Scientist: The target is a DUF3168 domain-containing protein from an unclassified Paenibacillus: MKAIMPTQTALYNFLKGNATLISKVKGVFDEVPQDQAFPYVVFGEFTSTPYKTFGRGGENVEAVIWVCSRYKGFKEAIDIGGVITELLDGDVDTKLTIAGYEHVMTKYKSAQTQRDNDGTTRYAILTFDILVQKQ

The starting nanobody, numbered sequentially rather than by an antibody scheme, is: QVKLQESGGGLVQPGESLTLSCAVSVRLSSLAGMGWYRQAPGKQREMVASILANGYTNYLDSVKGRFTVSRDNTKNTVKLQMNSLKPEDTAIYYCNAAELSSSDLLDYWGQGTQVTVSS

Co-folded model of the target and the binder:
């Protein structure tokens, strides 16, 4: 679990620094403030699994990112989710600055849409694998 | 399914050089890492050199300065340049690739190529 917080911090800084994403959302959060205006991005669960291949230790950090929207229909959530996916699901060109780790790669894993029980909120729930290696 | 095919092995004298090559059936940019392992008779397989998706390389201590791993993303090949070969480098050399698939790091292996350094 040592890579989780550095990875989440790097994701936060990366997403918050992207002008296209920030123009489409009211914020990017770990903890959503009370009465936060929609749409916004919030981090979900992070899971870490160690690996020892390639002669140096590292972790695969599975990151869940939620897009939250109250636009009528899923279009807004899907559009914002698409922006995040294009930013993160990359070849070696996408670099995250992760304190104490080298960023090896980020790979898109899955996405799903969901409505909540209040009937008004739509989600796009994105999952990425972020492979890191100890410096 | 990732397929790997090694070439370039052979018999050489101490101090000579060989270049091993590995043809990879997928784009190298889709792989988390690639590398070379070797296994001598009666010994466990050991990592010789690796190159990760971000370009970082790692080497077995006994080959540092003599061996160089590299990749050519346009030809989908990984190479091992082996210089100053010694009898203790005699082994079957295997190309390896690792794919990150749905949170699992999956290993793929070639058939191996024999390198023999005469004593």
């Amino acid at each position: 679990m040592k890579a989780i917080m550095p990875t989440q911090t790097a994701l936060y800084n990366f997403l918050k620094g992207n002008a296209t994403l920030i123009s489409k959302v009211k914020g990017v959060f770990d903890e959503v403030p009370q009465d936060q205006a929609f749409p916004y991005v919030v981090f979900g669960e992070f899971t870490s699994t160690p690996y020892k291949t390639f002669g140096r230790g590292g972790e695969n950090v599975e990151a869940v990112i939620w897009v939250c929207s109250r636009y009528k229909g899923f279009k807004e959530a899907i559009d914002i989710g698409g922006v995040i996916t294009e930013l993160l699901d990359g070849d070696v060109d996408t670099k995250l600055t992760i304190a104490g780790y080298e960023h090896v790669m980020t790979k898109y894993k899955s996405a799903q849409t969901q409505r909540d029980n209040d009937g008004t909120t739509r989600y796009a729930i994105l999952t990425f694998d972020i492979l890191v290696q100890k410096q | 399914q990732v397929k790997l095919q090694e070439s370039g092995g052979g018999l050489v004298q101490p101090g000579e050089s060989l270049t091993l090559s590995c043809a990879v059936s997928v784009r190298l940019s889709s792989l988390a890492g690639m590398g070379w392992y070797r296994q001598a008779p009666g010994k466990q397989r050991e990592m010789v050199a690796s190159i990760l998706a971000n370009g970082y390389t790692n080497y077995l201590d006994s080959v540092k300065g003599r061996f160089t791993v590299s990749r050519d993303n346009t030809k989908n090949t990984v190479k091992l340049q082996m210089n100053s070969l010694k009898p203790e480098d005699t082994a079957i050399y295997y190309c390896n690739a690792a794919e990150l698939s749905s949170s699992d790091l999956l290993d793929y292996w070639g058939q191996g190529t024999q390198v023999t350094v005469s004593s």

All structures and binding effects here are computed predictions, with no experimental test behind them.

Is the pair of binder substitutions G33R and L52Q deleterious to binding?

Colleague: Yes, it is predicted to be severely deleterious. Binder L52 lies against target F54, V104 and Q133, and glutamine trades that packing for a hydrogen bond to Q133. The new R33 reaches target F54, but binder S50 and A98 lose hold of it. Disruption around F54 may be the cause, though neither substitution can be blamed alone. Both are discarded.

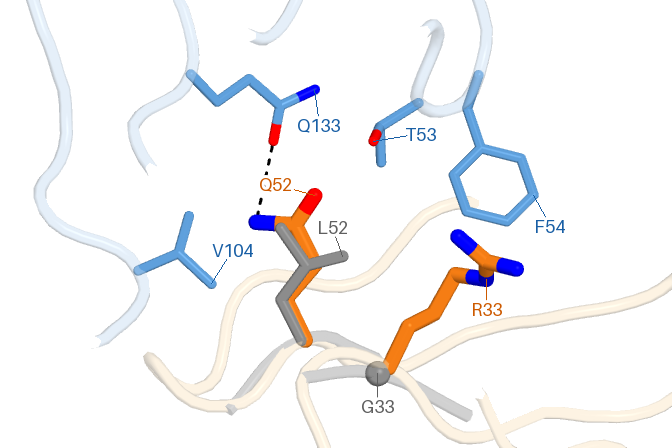
G33R and L52Q near target T53, F54, V104 and Q133, with old side chains gray, new ones orange and target residues blue. Throughout, dashed lines are the polar contacts of just the one model drawn; the discussion ignores those that don't recur across predictions.

Scientist: How would you characterise the outcome of L52Y?

Colleague: Predicted binding improves. In CDR2, tyrosine keeps leucine's contacts, adds packing against target T53 and hydrogen-bonds to its backbone. Binder framework residues Y37 and M47 also settle against target F54, although binder S50 and N58 lose their bonds to its backbone. The broader ring probably covers this patch more fully. This becomes the best design so far.

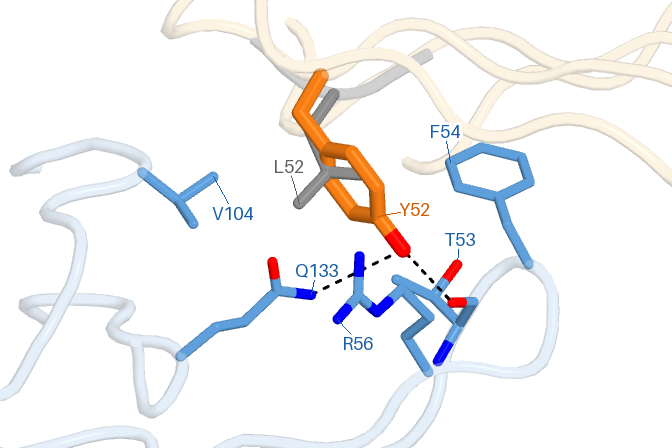
L52Y beside target T53, F54, R56, V104 and Q133.

Scientist: Would L100I with S103T be a step backward?

Colleague: Yes, modelled binding worsens sharply, and neither is kept. In CDR3, isoleucine preserves the contacts of L100. Binder S103, however, hydrogen-bonds to target K109 and D129, whereas threonine finds no stable partner. Its extra methyl group may misplace the hydroxyl, but the paired change leaves that unproven.

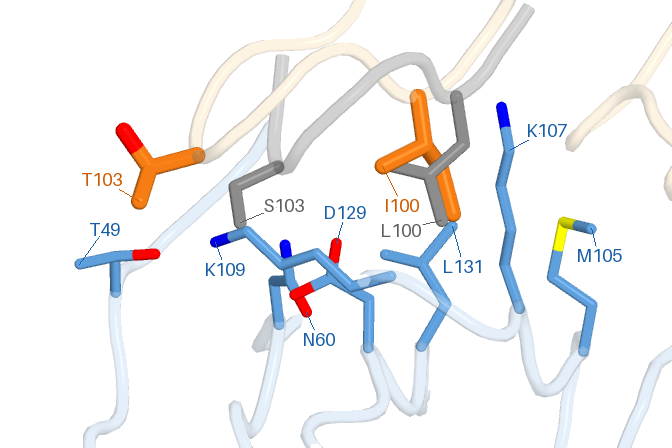
L100I and S103T with target M105, K107, K109, D129 and L131.

Scientist: Would A53N with Y56N tighten or loosen the grip on the target?

Colleague: Tighten it, according to the prediction. Binder N53 keeps alanine's contact with target V104 and extends to M105. At binder position 56, tyrosine's packing and hydrogen bond with target R56 give way to an asparagine hydrogen bond with target E102. Binder Y52 loses some packing, and either substitution could supply the net gain. Both carry forward.

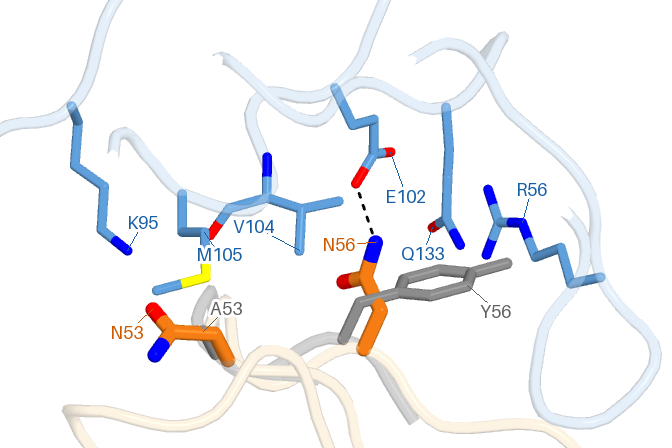
A53N and Y56N near target R56, E102, V104 and M105.

Scientist: Hypothetically, would A32V with S50G make this binder worse or better?

Colleague: Better, in the model. Alanine in CDR1 only grazes the target, while valine rests against its M105 and L131, a natural match for a nonpolar side chain. Glycine gives up most of serine's contact with target F54, and binder Y52 gains a hydrogen bond to that residue's backbone. The contributions cannot be separated, and both substitutions join the best design so far.

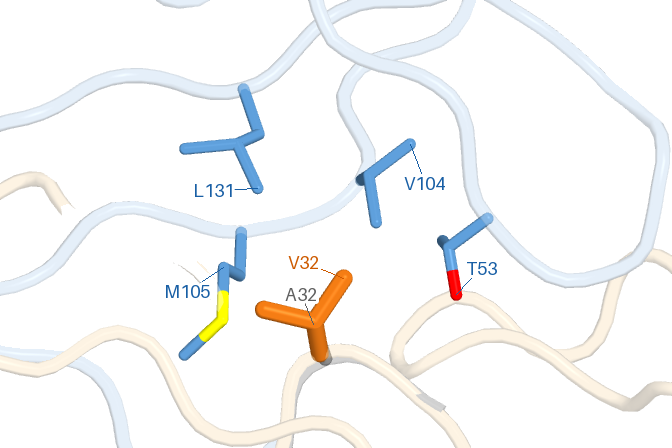
A32V facing target T53, V104, M105 and L131.

Scientist: Is E99Q with L105V deleterious?

Colleague: No, it is predicted to be neutral. Binder E99 only brushes target K107, so little is lost when glutamine makes no lasting contact. Valine lies against target Y51 as leucine does, suggesting that a smaller nonpolar group suffices. The pair is not adopted.

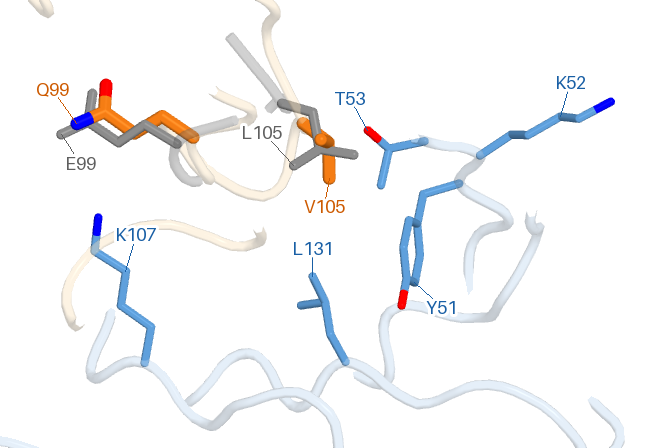
E99Q and L105V with target Y51, T53, K107 and L131.

Scientist: What is the binding outcome of G35F with S103R?

Colleague: Greatly impaired, by prediction. Arginine loses serine's hydrogen bonds to target K109 and D129, plausibly because it is long and brings positive charge near a lysine. Binder F35 meets target F54, but binder Y37, N96 and A98 lose contact with that ring, which suggests crowding. Either change could be costly, and both are dropped.

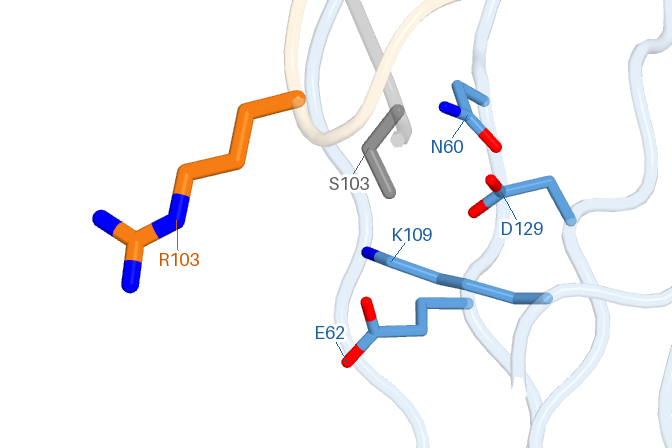
S103R near target N60, E62, K109 and D129.

Scientist: Would G35D with S103N set the binder back?

Colleague: Yes, a long way in the model, so neither stays. Where glycine hardly meets the target, aspartate forms a salt bridge with its R56. Yet binder M47 loses target F54, and binder Y52 loses target T53. Binder N103 still bonds to target K109 but not D129. An attractive new charge pair does not guarantee a better interface overall.

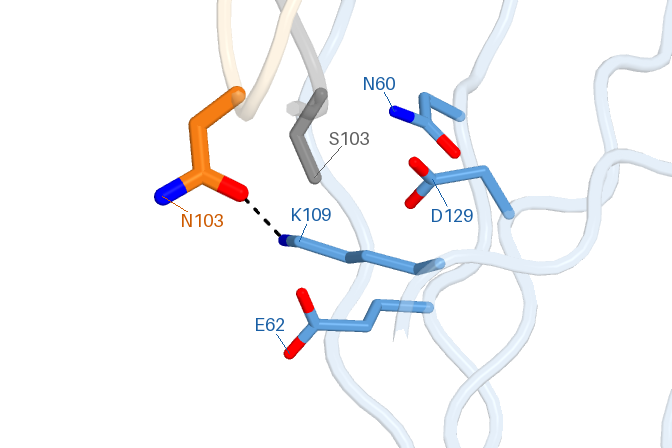
S103N beside target N60, E62, K109 and D129.

Scientist: Would Y52Q tighten or loosen the grip?

Colleague: It is expected to loosen it. Tyrosine spreads across target T53, F54, R56 and Q133 and bonds to the backbone of T53 and F54. Glutamine offers just a hydrogen bond to T53. This isolated change suggests that a flexible polar group cannot replace the ring's packing. Tyrosine stays.

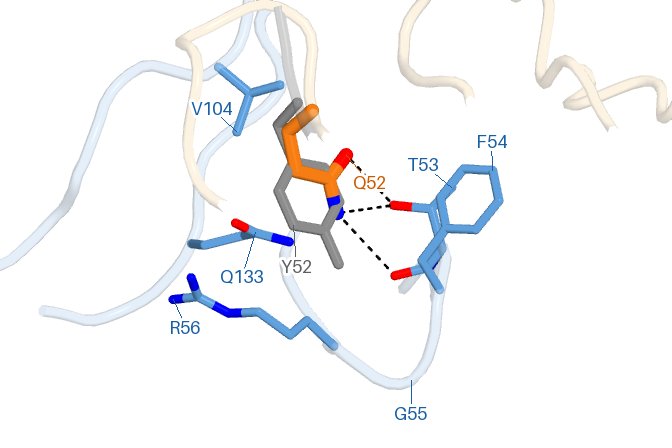
Y52Q with target T53, F54, R56 and Q133.

Scientist: Would R27Y with L31G make binding worse or better?

Colleague: Worse, as modelled. Both CDR1 positions make only glancing contact before and after, so their own contacts do not explain it. Elsewhere, binder N53 leaves target V104 and M105, and binder L100 loses its backbone bond to target K107, which binder S30 now engages. Perhaps L31 supports the loop's shape. Neither substitution is retained.

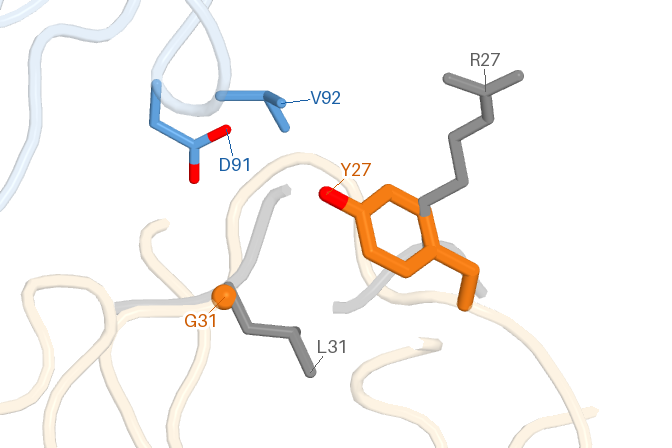
R27Y and L31G with target D91 and V92.

Scientist: Is N54L with S102G deleterious to binding?

Colleague: No, the computed effect is neutral. Binder N54 touches target V104 and hydrogen-bonds to the H103 backbone. Leucine instead spreads over target D93, K95, H103, V104 and M105, with a bond between its backbone and that of V104. Binder position 102 remains peripheral. Wider contact brings no clear benefit here, and the pair is left out.

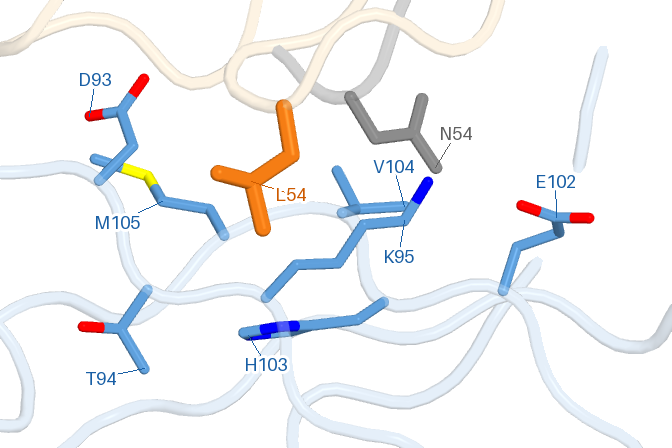
N54L among target D93, K95, H103, V104 and M105.

Scientist: Characterise the outcome of N53F with L105I.

Colleague: Predicted binding is essentially unchanged. Phenylalanine keeps asparagine's contacts with target V104 and M105 and adds D91 and V92. Isoleucine keeps target Y51 and adds T53. Meanwhile, binder Y52 loses its bond to the target F54 backbone. These positions seem tolerant, but neither change carries forward.

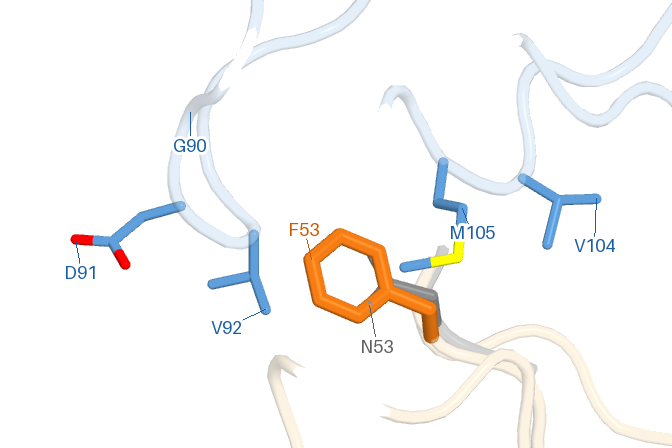
N53F beside target D91, V92, V104 and M105.

Scientist: Would Y52F with S102D be a step backward?

Colleague: No, the prediction is more like standing still. Without the hydroxyl, binder F52 loses the bonds to the target backbone, but its ring still covers target T53, F54 and R56. Binder D102, like serine, only skims target K109. The ring probably matters more than the hydroxyl, although bonds gained from binder N56 to target E102 and Q133 may compensate. The best design so far stands.

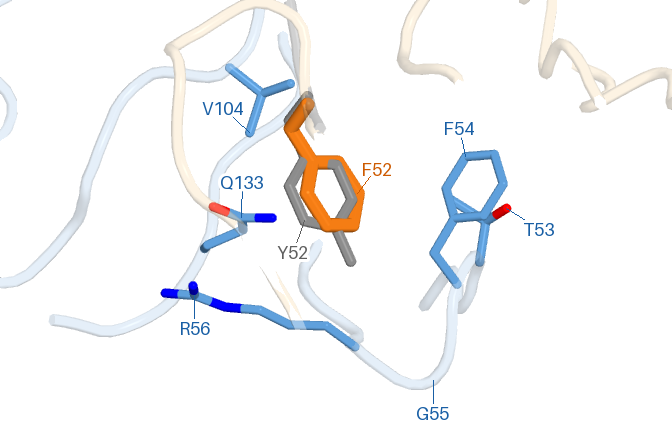
Y52F near target T53, F54, R56, V104 and Q133.

Scientist: Would R27H with N53V tighten or loosen the hold?

Colleague: Likely neither, on the prediction. Histidine gives up only arginine's faint contact with target D91. Valine retains asparagine's contact with target V104 but loses M105, so that reach appears dispensable. The pair is not taken up.

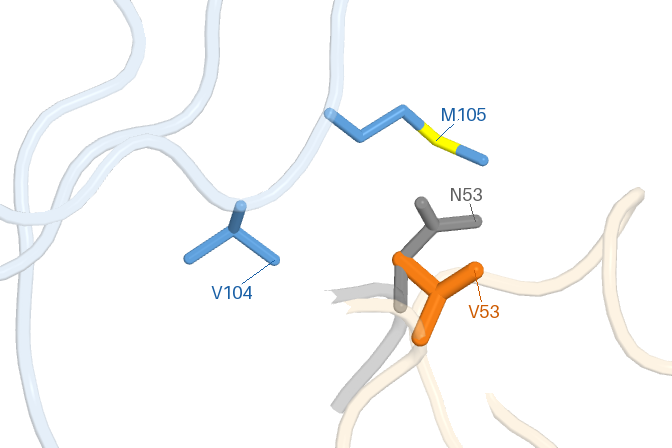
N53V with target V104 and M105.

Scientist: Hypothetically, would L105F make this binder worse or better?

Colleague: Neither, in the model. Phenylalanine keeps leucine's contact with target Y51 and extends to T53 and L131, while binder L100 loses packing against target K107. Nonpolar side chains of several sizes seem to serve about equally here. Leucine remains.

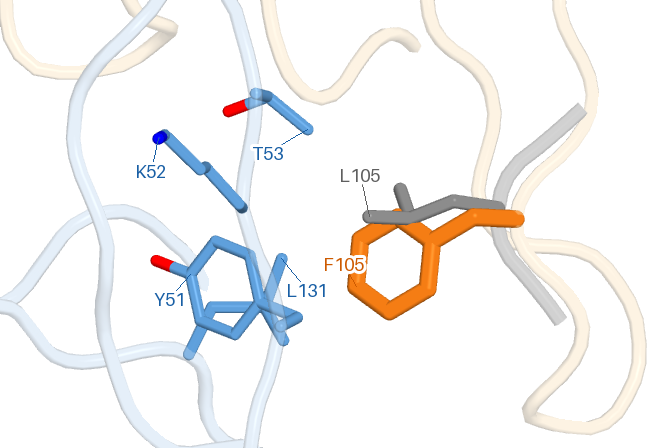
L105F against target Y51, T53 and L131.

Scientist: Is N58Y with S102V deleterious?

Colleague: Yes, it is predicted to be. Binder N58 hydrogen-bonds to the target F54 backbone, whereas tyrosine leans on target R56. Binder Y52 also loses its bond to F54, and binder N96 its packing there. Binder position 102 stays marginal, so the tyrosine is the likelier cause, though it is not isolated. Both are set aside.

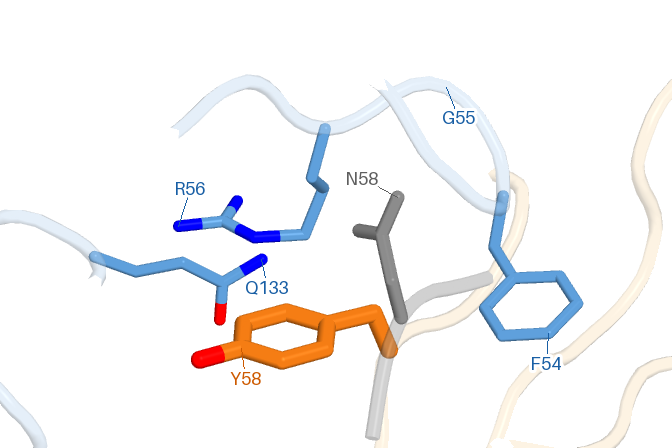
N58Y near target F54, G55, R56 and Q133.

Scientist: How would you characterise binding with L31M?

Colleague: About the same, as computed. Methionine, like leucine, scarcely reaches target M105, and binder A98 loses contact with target F54 without evident cost. Another sizeable nonpolar residue may support CDR1 just as well. Leucine is kept.

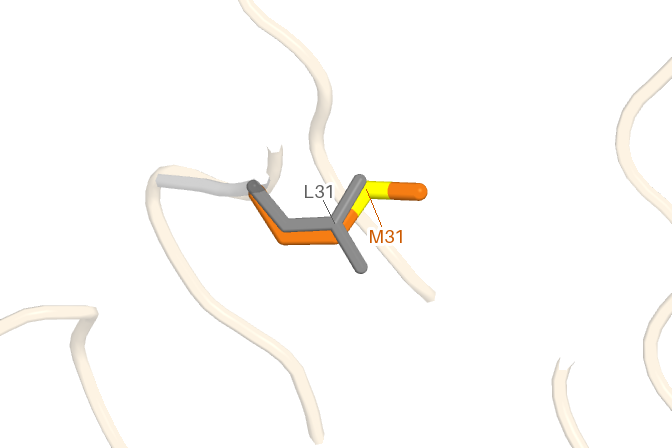
L31M, with no target residue near enough to be drawn.

Scientist: Would S29N with L31E be a step backward?

Colleague: Yes, expected binding worsens. Binder S29 hydrogen-bonds to target D91, while asparagine merely brushes target K107. Glutamate, like leucine, has little contact with target M105. As in the L31G design, binder N53 loses its packing and binder L100 its backbone bond to K107. That recurrence hints at a structural role for a nonpolar residue at binder position 31, although both designs include another substitution. This pair is discarded.

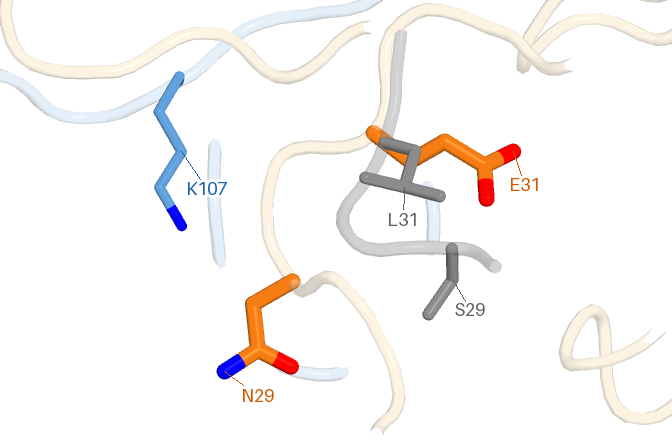
S29N and L31E near target K107, with the old binder overlaid on the new pose.

Scientist: Which design is best overall?

Colleague: The one carrying A32V, S50G, L52Y, A53N and Y56N. It is predicted to bind far better than the start, with a confidently modelled interface. Its sequence is: QVKLQESGGGLVQPGESLTLSCAVSVRLSSLVGMGWYRQAPGKQREMVAGIYNNGNTNYLDSVKGRFTVSRDNTKNTVKLQMNSLKPEDTAIYYCNAAELSSSDLLDYWGQGTQVTVSS

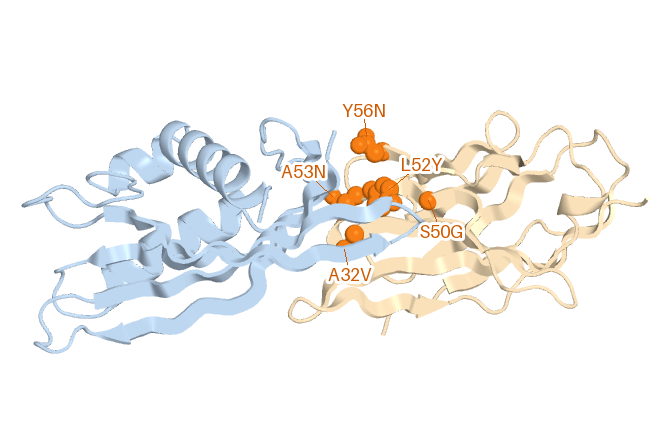
The final complex, with the target pale blue, the binder pale orange and side chains that differ from the start as orange spheres.

Scientist: What does this target want from a binder?

Colleague: The predictions favor enclosing target F54 with binder Y37, M47, N96, A98 and an aromatic ring at 52, while binder N58 bonds to its backbone. They also favor covering target V104, M105 and L131, as binder V32, N53, N54 and L100 do between them. Serine at binder position 103 suits target K109 and D129, and binder S29 supplies a bond to target D91. Binder position 105 accepts various nonpolar side chains against target Y51, and binder positions 53, 54 and 102 tolerate change.

The predictions disfavor glutamine at binder position 52. With less certainty, because the substitutions come in pairs, they argue against bulky or charged replacements for binder G33 and G35, replacing S103, tyrosine at 58, and glycine or glutamate at 31. Above all, they favor preserving the fit around target F54 and the serine's hydrogen bonds over simply adding contacts.